Side-chain changes in a minibinder against ribosomal protein eL33

The target was large ribosomal subunit protein eL33.

Target sequence: MVKGIVVQFRRGRRNYTPRHFLIDAGSKNKDEASKLVGKELIWTSPGKEKKHIKGKIAATHGNKGLVRAIFEKGLPGQAITTEVEVK

Starting binder: SEDDEYKELVENLIDNIEDLIKKANAEQARELRAIKREAKRLLAEARNSDEYYKVFKKILRATSKVAKEIYEQ

Co-folded model of the target and the binder:
């Protein structure tokens, strides 16, 4: 099981995209990150009442290994710095 | 610039640490303040995107551990 960490939601210059996030999935460079494109993500809410939100790695971001993800629903702000499961 | 982009990731993470402190108990807040001080010190020493990214990953991992504690019952 590979885990990533939610970094931040992505902001467009003129558009807010509430389902789009940067994820640190542990890749060391763009080549490693590109192999993750297409993989499913599951964010599970912390705390007692678990919610599961599915997403997908859509693209690499930069050259250091970050990836861009699109989730089916917007994640709450508390998701930042929390873990996601990479399938 | 790429240096500026990765520096901004660290700065945004520091802001997120400040938000977590508002939700933390006294012990967790002390841990987060220590992580924040370390992040600022390392950020001041970093000189390029590789170094900014290394700081970012270190601080992200440390912050994530405390965030998990805050949100657990």
């Amino acid at each position: 099981m590979v885990k990533g960490i939610v970094v931040q939601f992505r902001r467009g210059r003129r558009n807010y995209t509430p389902r789009h996030f940067l994820i640190d999935a542990g890749s060391k460079n763009k080549d490693e990150a590109s192999k993750l494109v297409g993989k499913e993500l599951i964010w599970t809410s912390p705390g007692k009442e678990k919610k599961h939100i599915k997403g997908k790695i859509a693209a690499t971001h930069g050259n250091k290994g970050l990836v861009r993800a699109i989730f089916e629903k917007g994640l709450p702000g508390q998701a930042i710095t929390t873990e996601v499961e990479v399938k | 610039s790429e240096d500026d982009e990765y520096k901004e990731l660290v700065e945004n993470l520091i802001d997120n640490i400040e938000d977590l402190i508002k939700k933390a108990n006294a012990e967790q807040a002390r841990e987060l303040r220590a992580i924040k001080r370390e992040a600022k010190r390392l950020l001041a020493e970093a000189r390029n995107s590789d170094e900014y990214y290394k700081v970012f990953k270190k601080i992200l991992r440390a912050t994530s551990k405390v965030a998990k504690e805050i949100y657990e019952q």

Every structure and binding outcome below was predicted by computation, and none was measured in an experiment.

1. The first mutant made the changes Y6Q and R61W in the starting binder, the initial parent. Tyr6, in helix 1, had hydrogen-bonded to the backbone of target Asn63 and rested against target Lys64, while Arg61, in helix 3, had formed a salt bridge with target Asp24. Predicted affinity was about the same, and the parent was kept. Gln6 only grazed Lys64, but Trp61 lay against target Ile5 and Asp24 and hydrogen-bonded to the latter, which may have offset the losses.

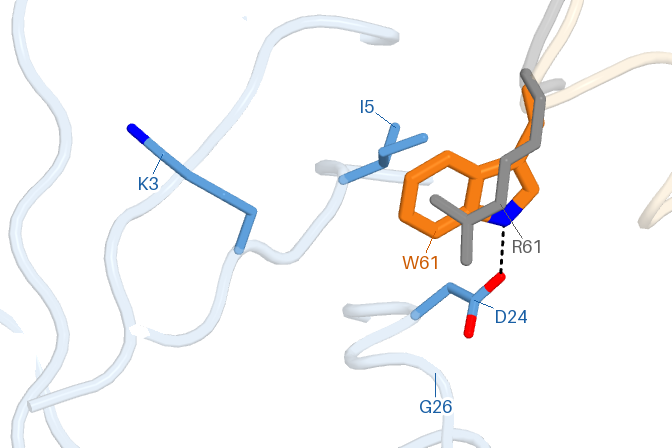
R61W beside target Lys3, Ile5, Asp24 and Gly26, with the old side chain gray, the new one orange and target residues blue. Only one of the repeated predictions is pictured each time, with dashes for its possible hydrogen bonds; the text counts only contacts that most of the models share.

2. N12D and S64A replaced Asn12 in helix 1, which had hydrogen-bonded to target Gln8, and Ser64 in helix 3, which had touched target Ile5 and bonded to the backbone of target Thr81. The pair left predicted affinity essentially unchanged and was not retained. Both hydrogen bonds disappeared, while Ala64 still met Ile5 and binder Leu9 and Phe56 gained packing on target Leu22 and Leu66, respectively. Either that packing compensated, or the bonds had been worth little, as is common when water competes for them.

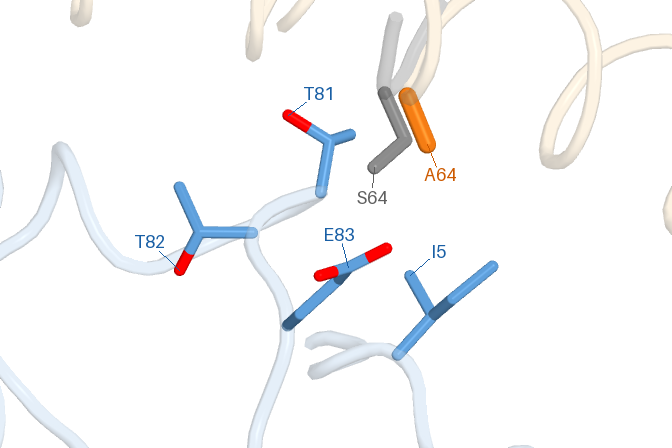
S64A with target Ile5, Thr81, Thr82 and Glu83.

3. L13A, L20F and L60G replaced three leucines. Leu13 and Leu20 in helix 1 had only brushed target Thr81, whereas Leu60 in helix 3 had sat against target Ile5, Asp24 and Thr81. Predicted affinity was far lower, so the parent stayed. Phe20 reached Thr81, but Gly60 made no lasting contact and the binder shifted on the target. Glycine removes nonpolar surface and tends to weaken helices, making L60G a plausible cause, although it was not tested alone.

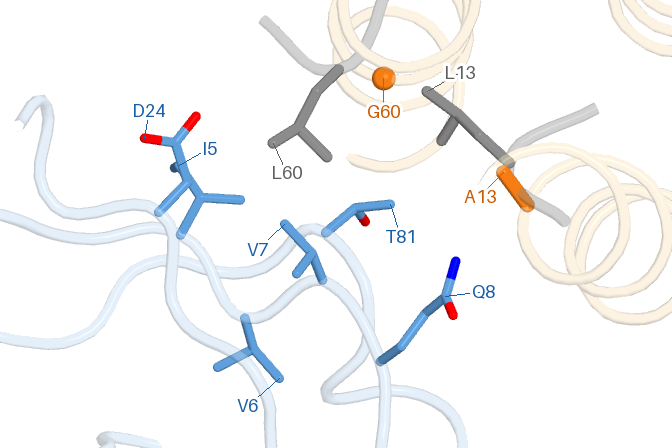
L60G and L13A with target Ile5, Val7, Gln8, Asp24 and Thr81.

4. Y53E and L60M both lay in helix 3. Tyr53 had packed against target Lys64 and Leu66 and bonded to the Lys64 backbone, and Leu60 had covered target Ile5, Asp24 and Thr81. This mutant had much lower predicted affinity and was dropped. Glu53 kept the Lys64 contacts but lost Leu66, Met60 touched target Ile5, Val7 and Thr81, and binder Tyr6 and Asn12 lost their hydrogen bonds. A carboxylate was probably a poor substitute for a ring beside a leucine, though the methionine may have shared the blame.

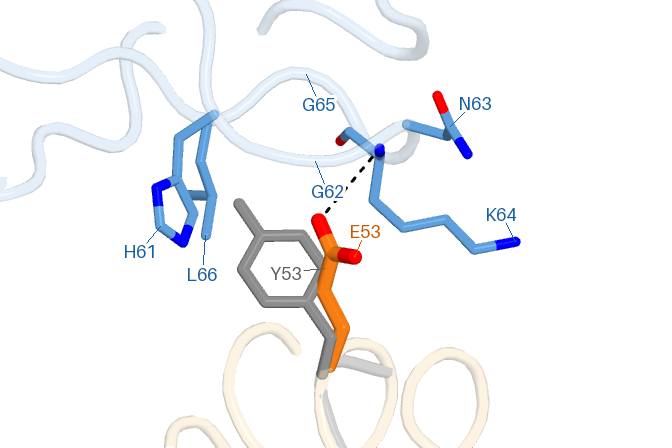
Y53E near target His61, Asn63, Lys64 and Leu66, with the old binder laid onto the new pose.

5. K57R was combined with S64A. Lys57, in helix 3, had leaned on target Asp24 and formed a salt bridge with it, and Ser64 had contacted target Ile5 and Thr81. No clear difference in predicted affinity emerged, and the parent stood. Arg57 preserved the bridge and reached a target loop, touching Gly26 and bonding to the Ser27 backbone. Binder positions 6 and 64 lost their bonds to the target backbone, perhaps cancelling any benefit.

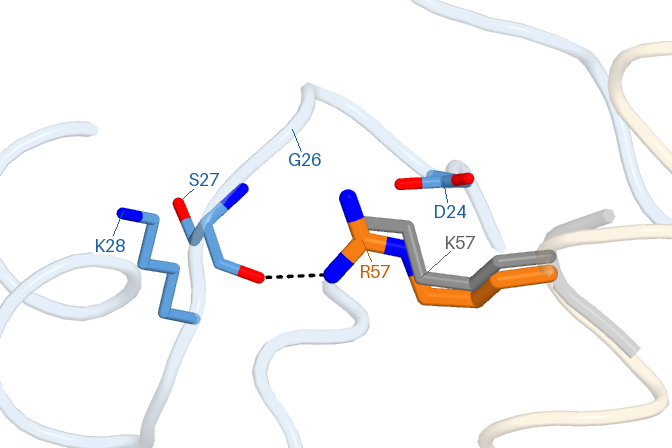
K57R with target Asp24, Gly26, Ser27 and Lys28.

6. L9Y and Y71F came next. Leu9 in helix 1 had lightly touched target Val7, Gln8, Leu22 and Leu66, while Tyr71, near the end of helix 3, had rested on target Pro46, Gln78 and Thr82. Predicted affinity held level, and neither change was kept. Tyr9 packed against Gln8 and Leu22 and hydrogen-bonded to target His61, whereas Phe71 lost Gln78 and binder Tyr53 lost Leu66. Gains and losses may have balanced.

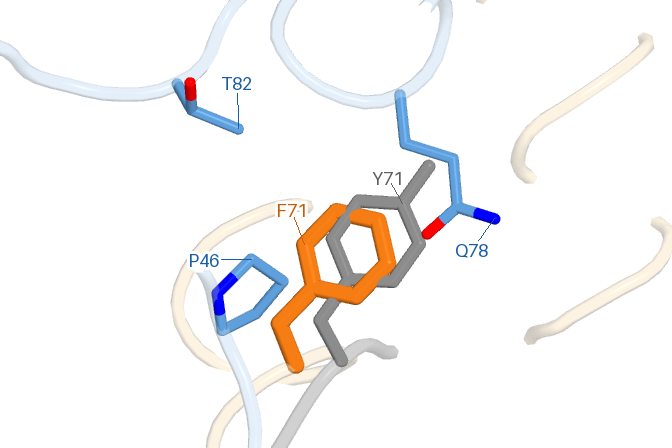
Y71F with target Pro46, Gln78 and Thr82.

7. N16R and A67T altered Asn16 in helix 1, which had lain against target Ile80, and Ala67 in helix 3, which had scarcely reached target Thr81. Predicted affinity was higher, and this mutant became the parent. Arg16 kept the Ile80 packing and hydrogen-bonded to Thr81 and to the backbones of target Gln78 and Ile80. Thr67 both touched and bonded to Thr81. Arginine's long reach and multiple donors probably suited the exposed backbone, and threonine offered a compact hydroxyl partner, but their contributions were not separated.

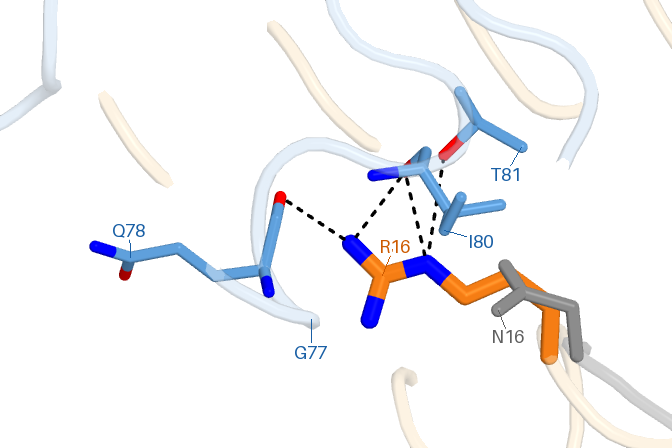
N16R with target Gly77, Gln78, Ile80 and Thr81.

8. Y53F and S64A each removed a hydroxyl from the new parent. Tyr53 had bonded to the backbone of target Lys64, and Ser64 to that of target Thr81. With predicted affinity about the same, the parent was retained. Both bonds were gone, yet Phe53 still covered target Lys64 and Leu66, and Ala64 still met target Ile5. Packing therefore seemed to matter more than hydrogen bonding at these positions.

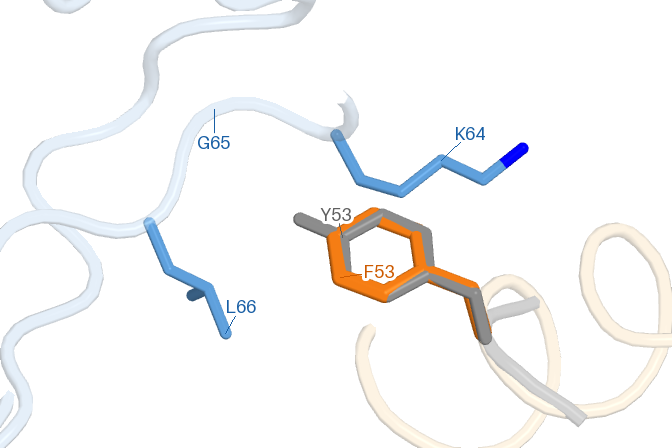
Y53F with target Lys64, Gly65 and Leu66.

9. Y53F and S64A were repeated together with K57R, removing the same hydroxyls and replacing the lysine paired with target Asp24. The result was higher predicted affinity, and all three changes passed into a new parent. Phe53 and Ala64 kept their packing, while Arg57 bridged to Asp24, touched target Gly26 and bonded to the backbone of target Ser27. Comparison with mutant 8 pointed to the arginine, whose broad guanidinium group can engage a carboxylate and a loop together. The same contacts had brought no gain in mutant 5, however, so the benefit apparently depended on the surrounding changes.

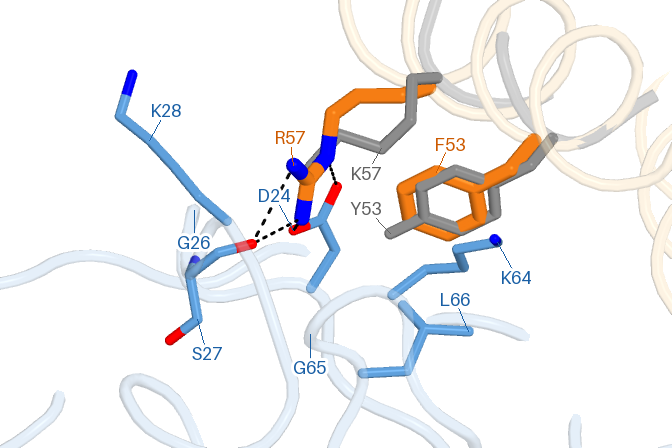
K57R and Y53F with target Asp24, Gly26, Ser27, Lys64 and Leu66.

10. N12G, E18D and S49A were made together. In this parent, Asn12 had only skimmed target Gln8, Ser49 in helix 3 had skimmed target Lys64, and Glu18 in helix 1 had no regular partner on the target. Predicted affinity hardly moved, and the changes were set aside. Gly12 and Asp18 made no persistent contact, and Ala49 remained marginal, suggesting that these side chains had contributed little.

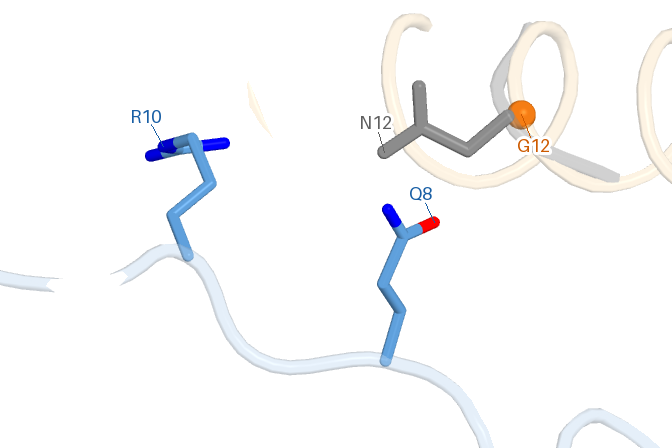
N12G with target Gln8 and Arg10.

11. E38L and A44G, in helix 2, accompanied S49A. Of the old residues, only Ser49 had approached the target, at Lys64. The mutant was similar to the parent in predicted affinity and did not replace it. None of the new residues engaged the target, consistent with helix 2 serving as a scaffold.

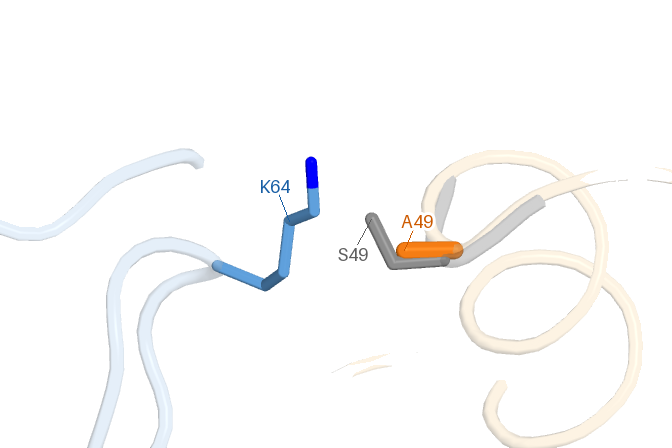
S49A with target Lys64.

12. N12G returned with L42R in helix 2 and K65R in helix 3. Asn12 had grazed target Gln8, while Leu42 and Lys65 had no stable target contacts. Predicted affinity was effectively unchanged, as was the parent. Neither the glycine nor the arginines found a partner, so arginine seemed to offer little without a target group to engage.

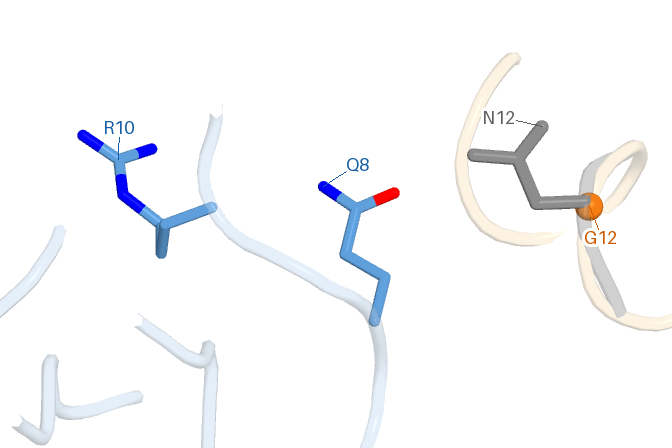
N12G beside target Gln8 and Arg10.

13. Q28N and I70V shortened Gln28 in helix 2 and Ile70 in helix 3, neither of which had consistently touched the target. Predicted affinity stayed near that of the parent, which was kept. The new residues also stayed clear. Binder Lys68 lost its salt bridge to target Glu83 and binder Tyr71 its packing on target Thr82, hinting that those contacts were dispensable.

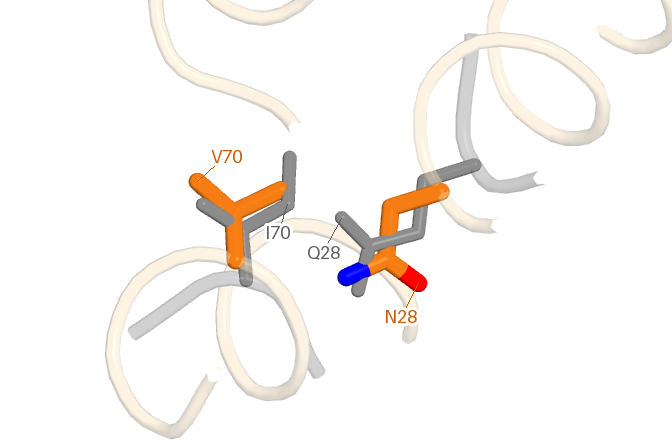
Q28N and I70V, with no target residue close enough to be drawn.

14. L43A and S49A replaced Leu43 in helix 2, which had lain outside the interface, and Ser49, which had brushed target Lys64. There was no appreciable change in predicted affinity, and the parent remained. Neither alanine held a target contact, and there had probably been little to lose.

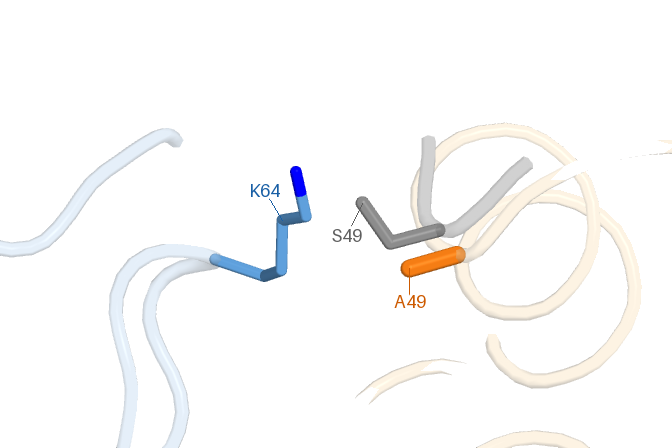
S49A beside target Lys64.

15. K23N was paired with T67Y. Lys23 in helix 1 had just reached target Gln78, and Thr67 had packed against and hydrogen-bonded to target Thr81. Predicted affinity came out lower, and the mutant was discarded. Asn23 lost contact, while Tyr67 spread over target Gln78, Thr81 and Thr82, bonding to the Gln78 backbone instead of Thr81. Binder Tyr71 lost Thr82, and binder Phe56 lost target Leu66. The large ring may have gained its contacts at the expense of others, though an effect of K23N could not be excluded.

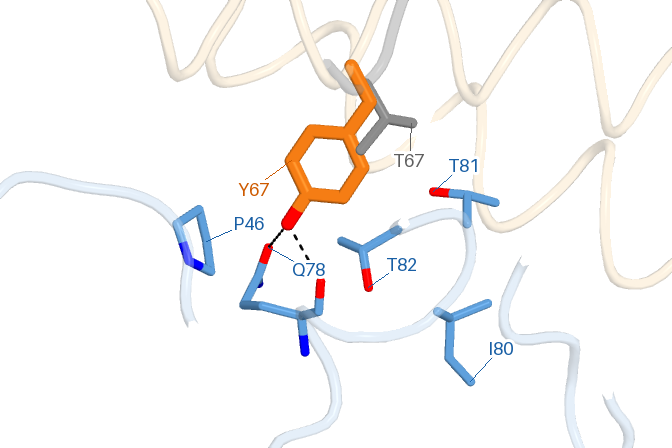
T67Y with target Pro46, Gln78, Ile80, Thr81 and Thr82.

16. Y6E, L20Q and A64Y formed the next mutant. Tyr6 had rested on target Lys64, Leu20 had grazed target Thr81, and Ala64 had sat against target Ile5. Far lower predicted affinity left the parent in place. Glu6 hardly met Lys64, Gln20 bonded to Thr81, and Tyr64 touched target Ile5, Thr82 and Glu83, bonding to the last. Meanwhile, binder Arg16 lost its hydrogen bonds to target Gln78, Ile80 and Thr81. Bulk at position 64 or competition from Gln20 may have disrupted that network.

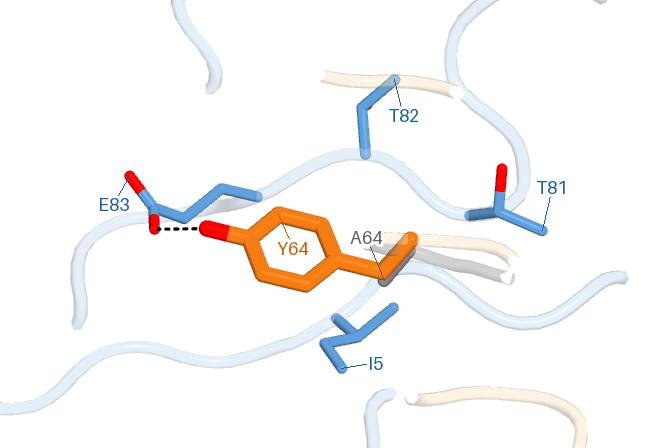
A64Y with target Ile5, Thr81, Thr82 and Glu83.

17. T67Y, K68W and Y71F clustered at the end of helix 3. Thr67 had bonded to target Thr81, Lys68 had paired with target Glu83 near the like charge of target Lys3, and Tyr71 had covered target Pro46, Gln78 and Thr82. Predicted affinity was much lower, and nothing was carried forward. Tyr67 touched Thr82 and bonded to the Gln78 backbone, Trp68 found no stable contact, and Phe71 kept only Pro46. Binder Arg16 also lost its bond to Thr81. Crowding by the rings and the lost bonds to Thr81 were plausible causes.

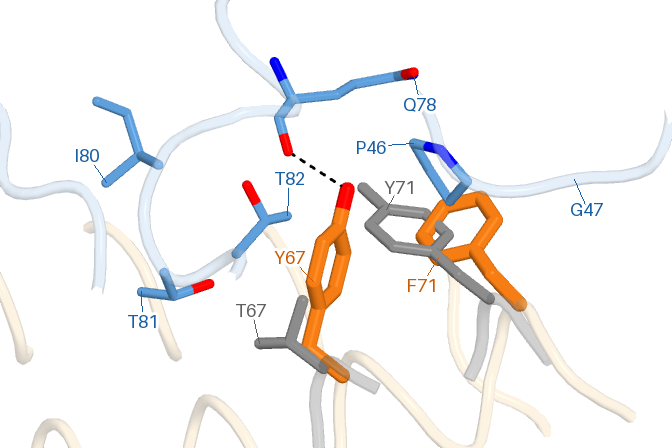
Y71F and T67Y with target Pro46, Gln78, Thr81 and Thr82.

18. E2L, N12L and S49W put hydrophobic residues at the rim of the interface. Glu2 in helix 1 had faintly contacted target Asn63 and Lys64, Asn12 target Gln8, and Ser49 target Lys64. The mutant showed lower predicted affinity and was not kept. Leu12 packed against Gln8 and Trp49 against Lys64, but Leu2 had no partner and binder Tyr6 came off Lys64. The tryptophan may have displaced the tyrosine, although the contacts did not clearly explain the decline.

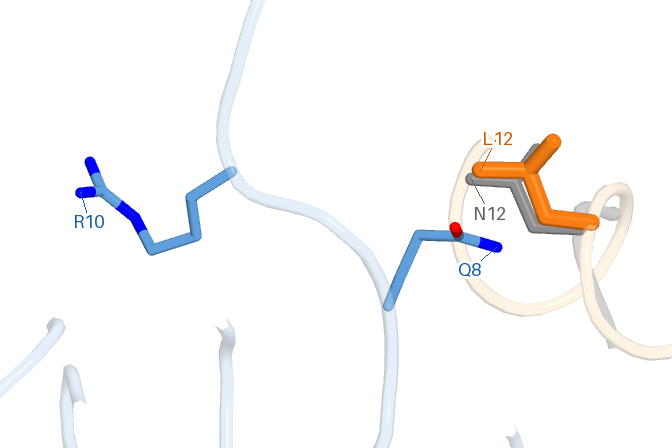
N12L with target Gln8 and Arg10.

19. R57Q, T67M and Y71W all lay in helix 3. Arg57 had engaged target Asp24, Gly26 and Ser27, Thr67 target Thr81, and Tyr71 target Pro46, Gln78 and Thr82. Predicted affinity proved far lower, and the parent stood. Gln57 offered Asp24 only a hydrogen bond, Met67 scarcely met Thr81, and Trp71 retained just Pro46. Binder Arg16 exchanged its earlier hydrogen bonds for a bond to the backbone of target Gly77. The cost probably reflected the lost charge pair together with disruption around Thr81.

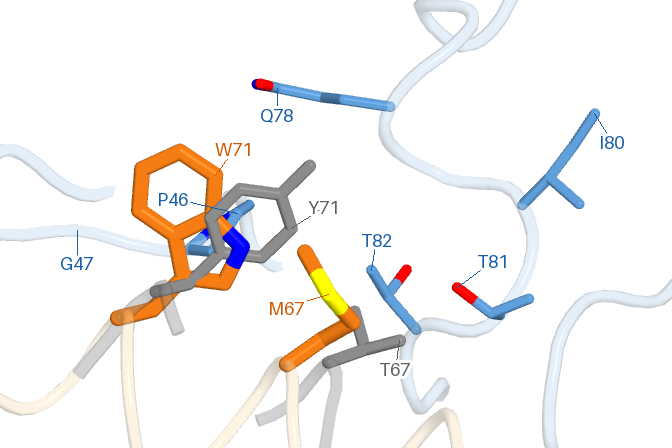
Y71W and T67M with target Pro46, Gln78, Thr81 and Thr82.

The best design overall was mutant 9, which carried N16R, Y53F, K57R, S64A and A67T. Its predicted affinity was far higher than that of the starting binder, and its interface was modelled with confidence.

Final binder: SEDDEYKELVENLIDRIEDLIKKANAEQARELRAIKREAKRLLAEARNSDEYFKVFRKILRATAKVTKEIYEQ

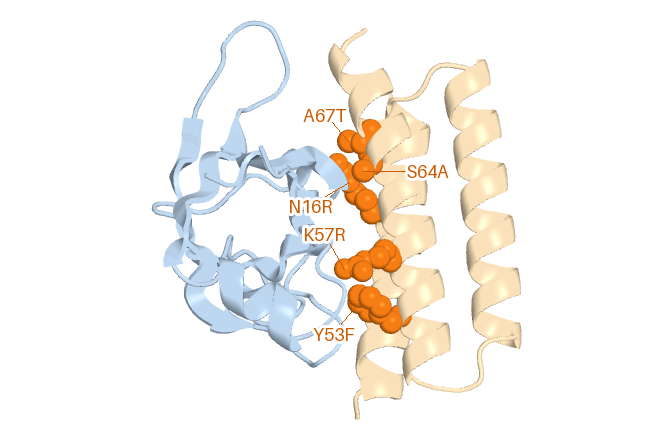
The final complex, with the target pale blue, the binder pale orange and the side chains that differ from the start as orange spheres.

The predictions favored a binder that laid nonpolar side chains from helix 3 across the target's strands and a neighboring loop. Binder Phe53, Phe56, Leu60 and Ala64 together covered target Ile5, Val7, Lys64 and Leu66, supported by Tyr6 and Leu9 from helix 1. Position 53 accepted tyrosine or phenylalanine, position 60 fared best in designs that kept leucine, and position 64 accepted a small serine or alanine.

Around that patch, the predictions favored polar side chains of the appropriate reach. These were an arginine at binder position 16 bonding to target Gln78, Ile80 and Thr81, a compact threonine at 67 beside the same Thr81, and, in combination with the other retained changes, an arginine at 57 spanning target Asp24 and Ser27. Binder Tyr71 completed the interface against target Pro46. The changes tried in helix 2, and small residues at binder positions 12 and 49, made little difference.

Lower predicted affinity always came from combined changes, so the warnings remained inferences. The predictions argued against glycine at binder position 60, a carboxylate at 53, loss of the positive charge at 57, bulky residues at 64 and 67, tryptophan at 68 or 71, and large hydrophobic groups on the rim. Above all, they favored preserving the packing around target Ile5 and the hydrogen bonds around target Thr81 over adding new contacts at their expense.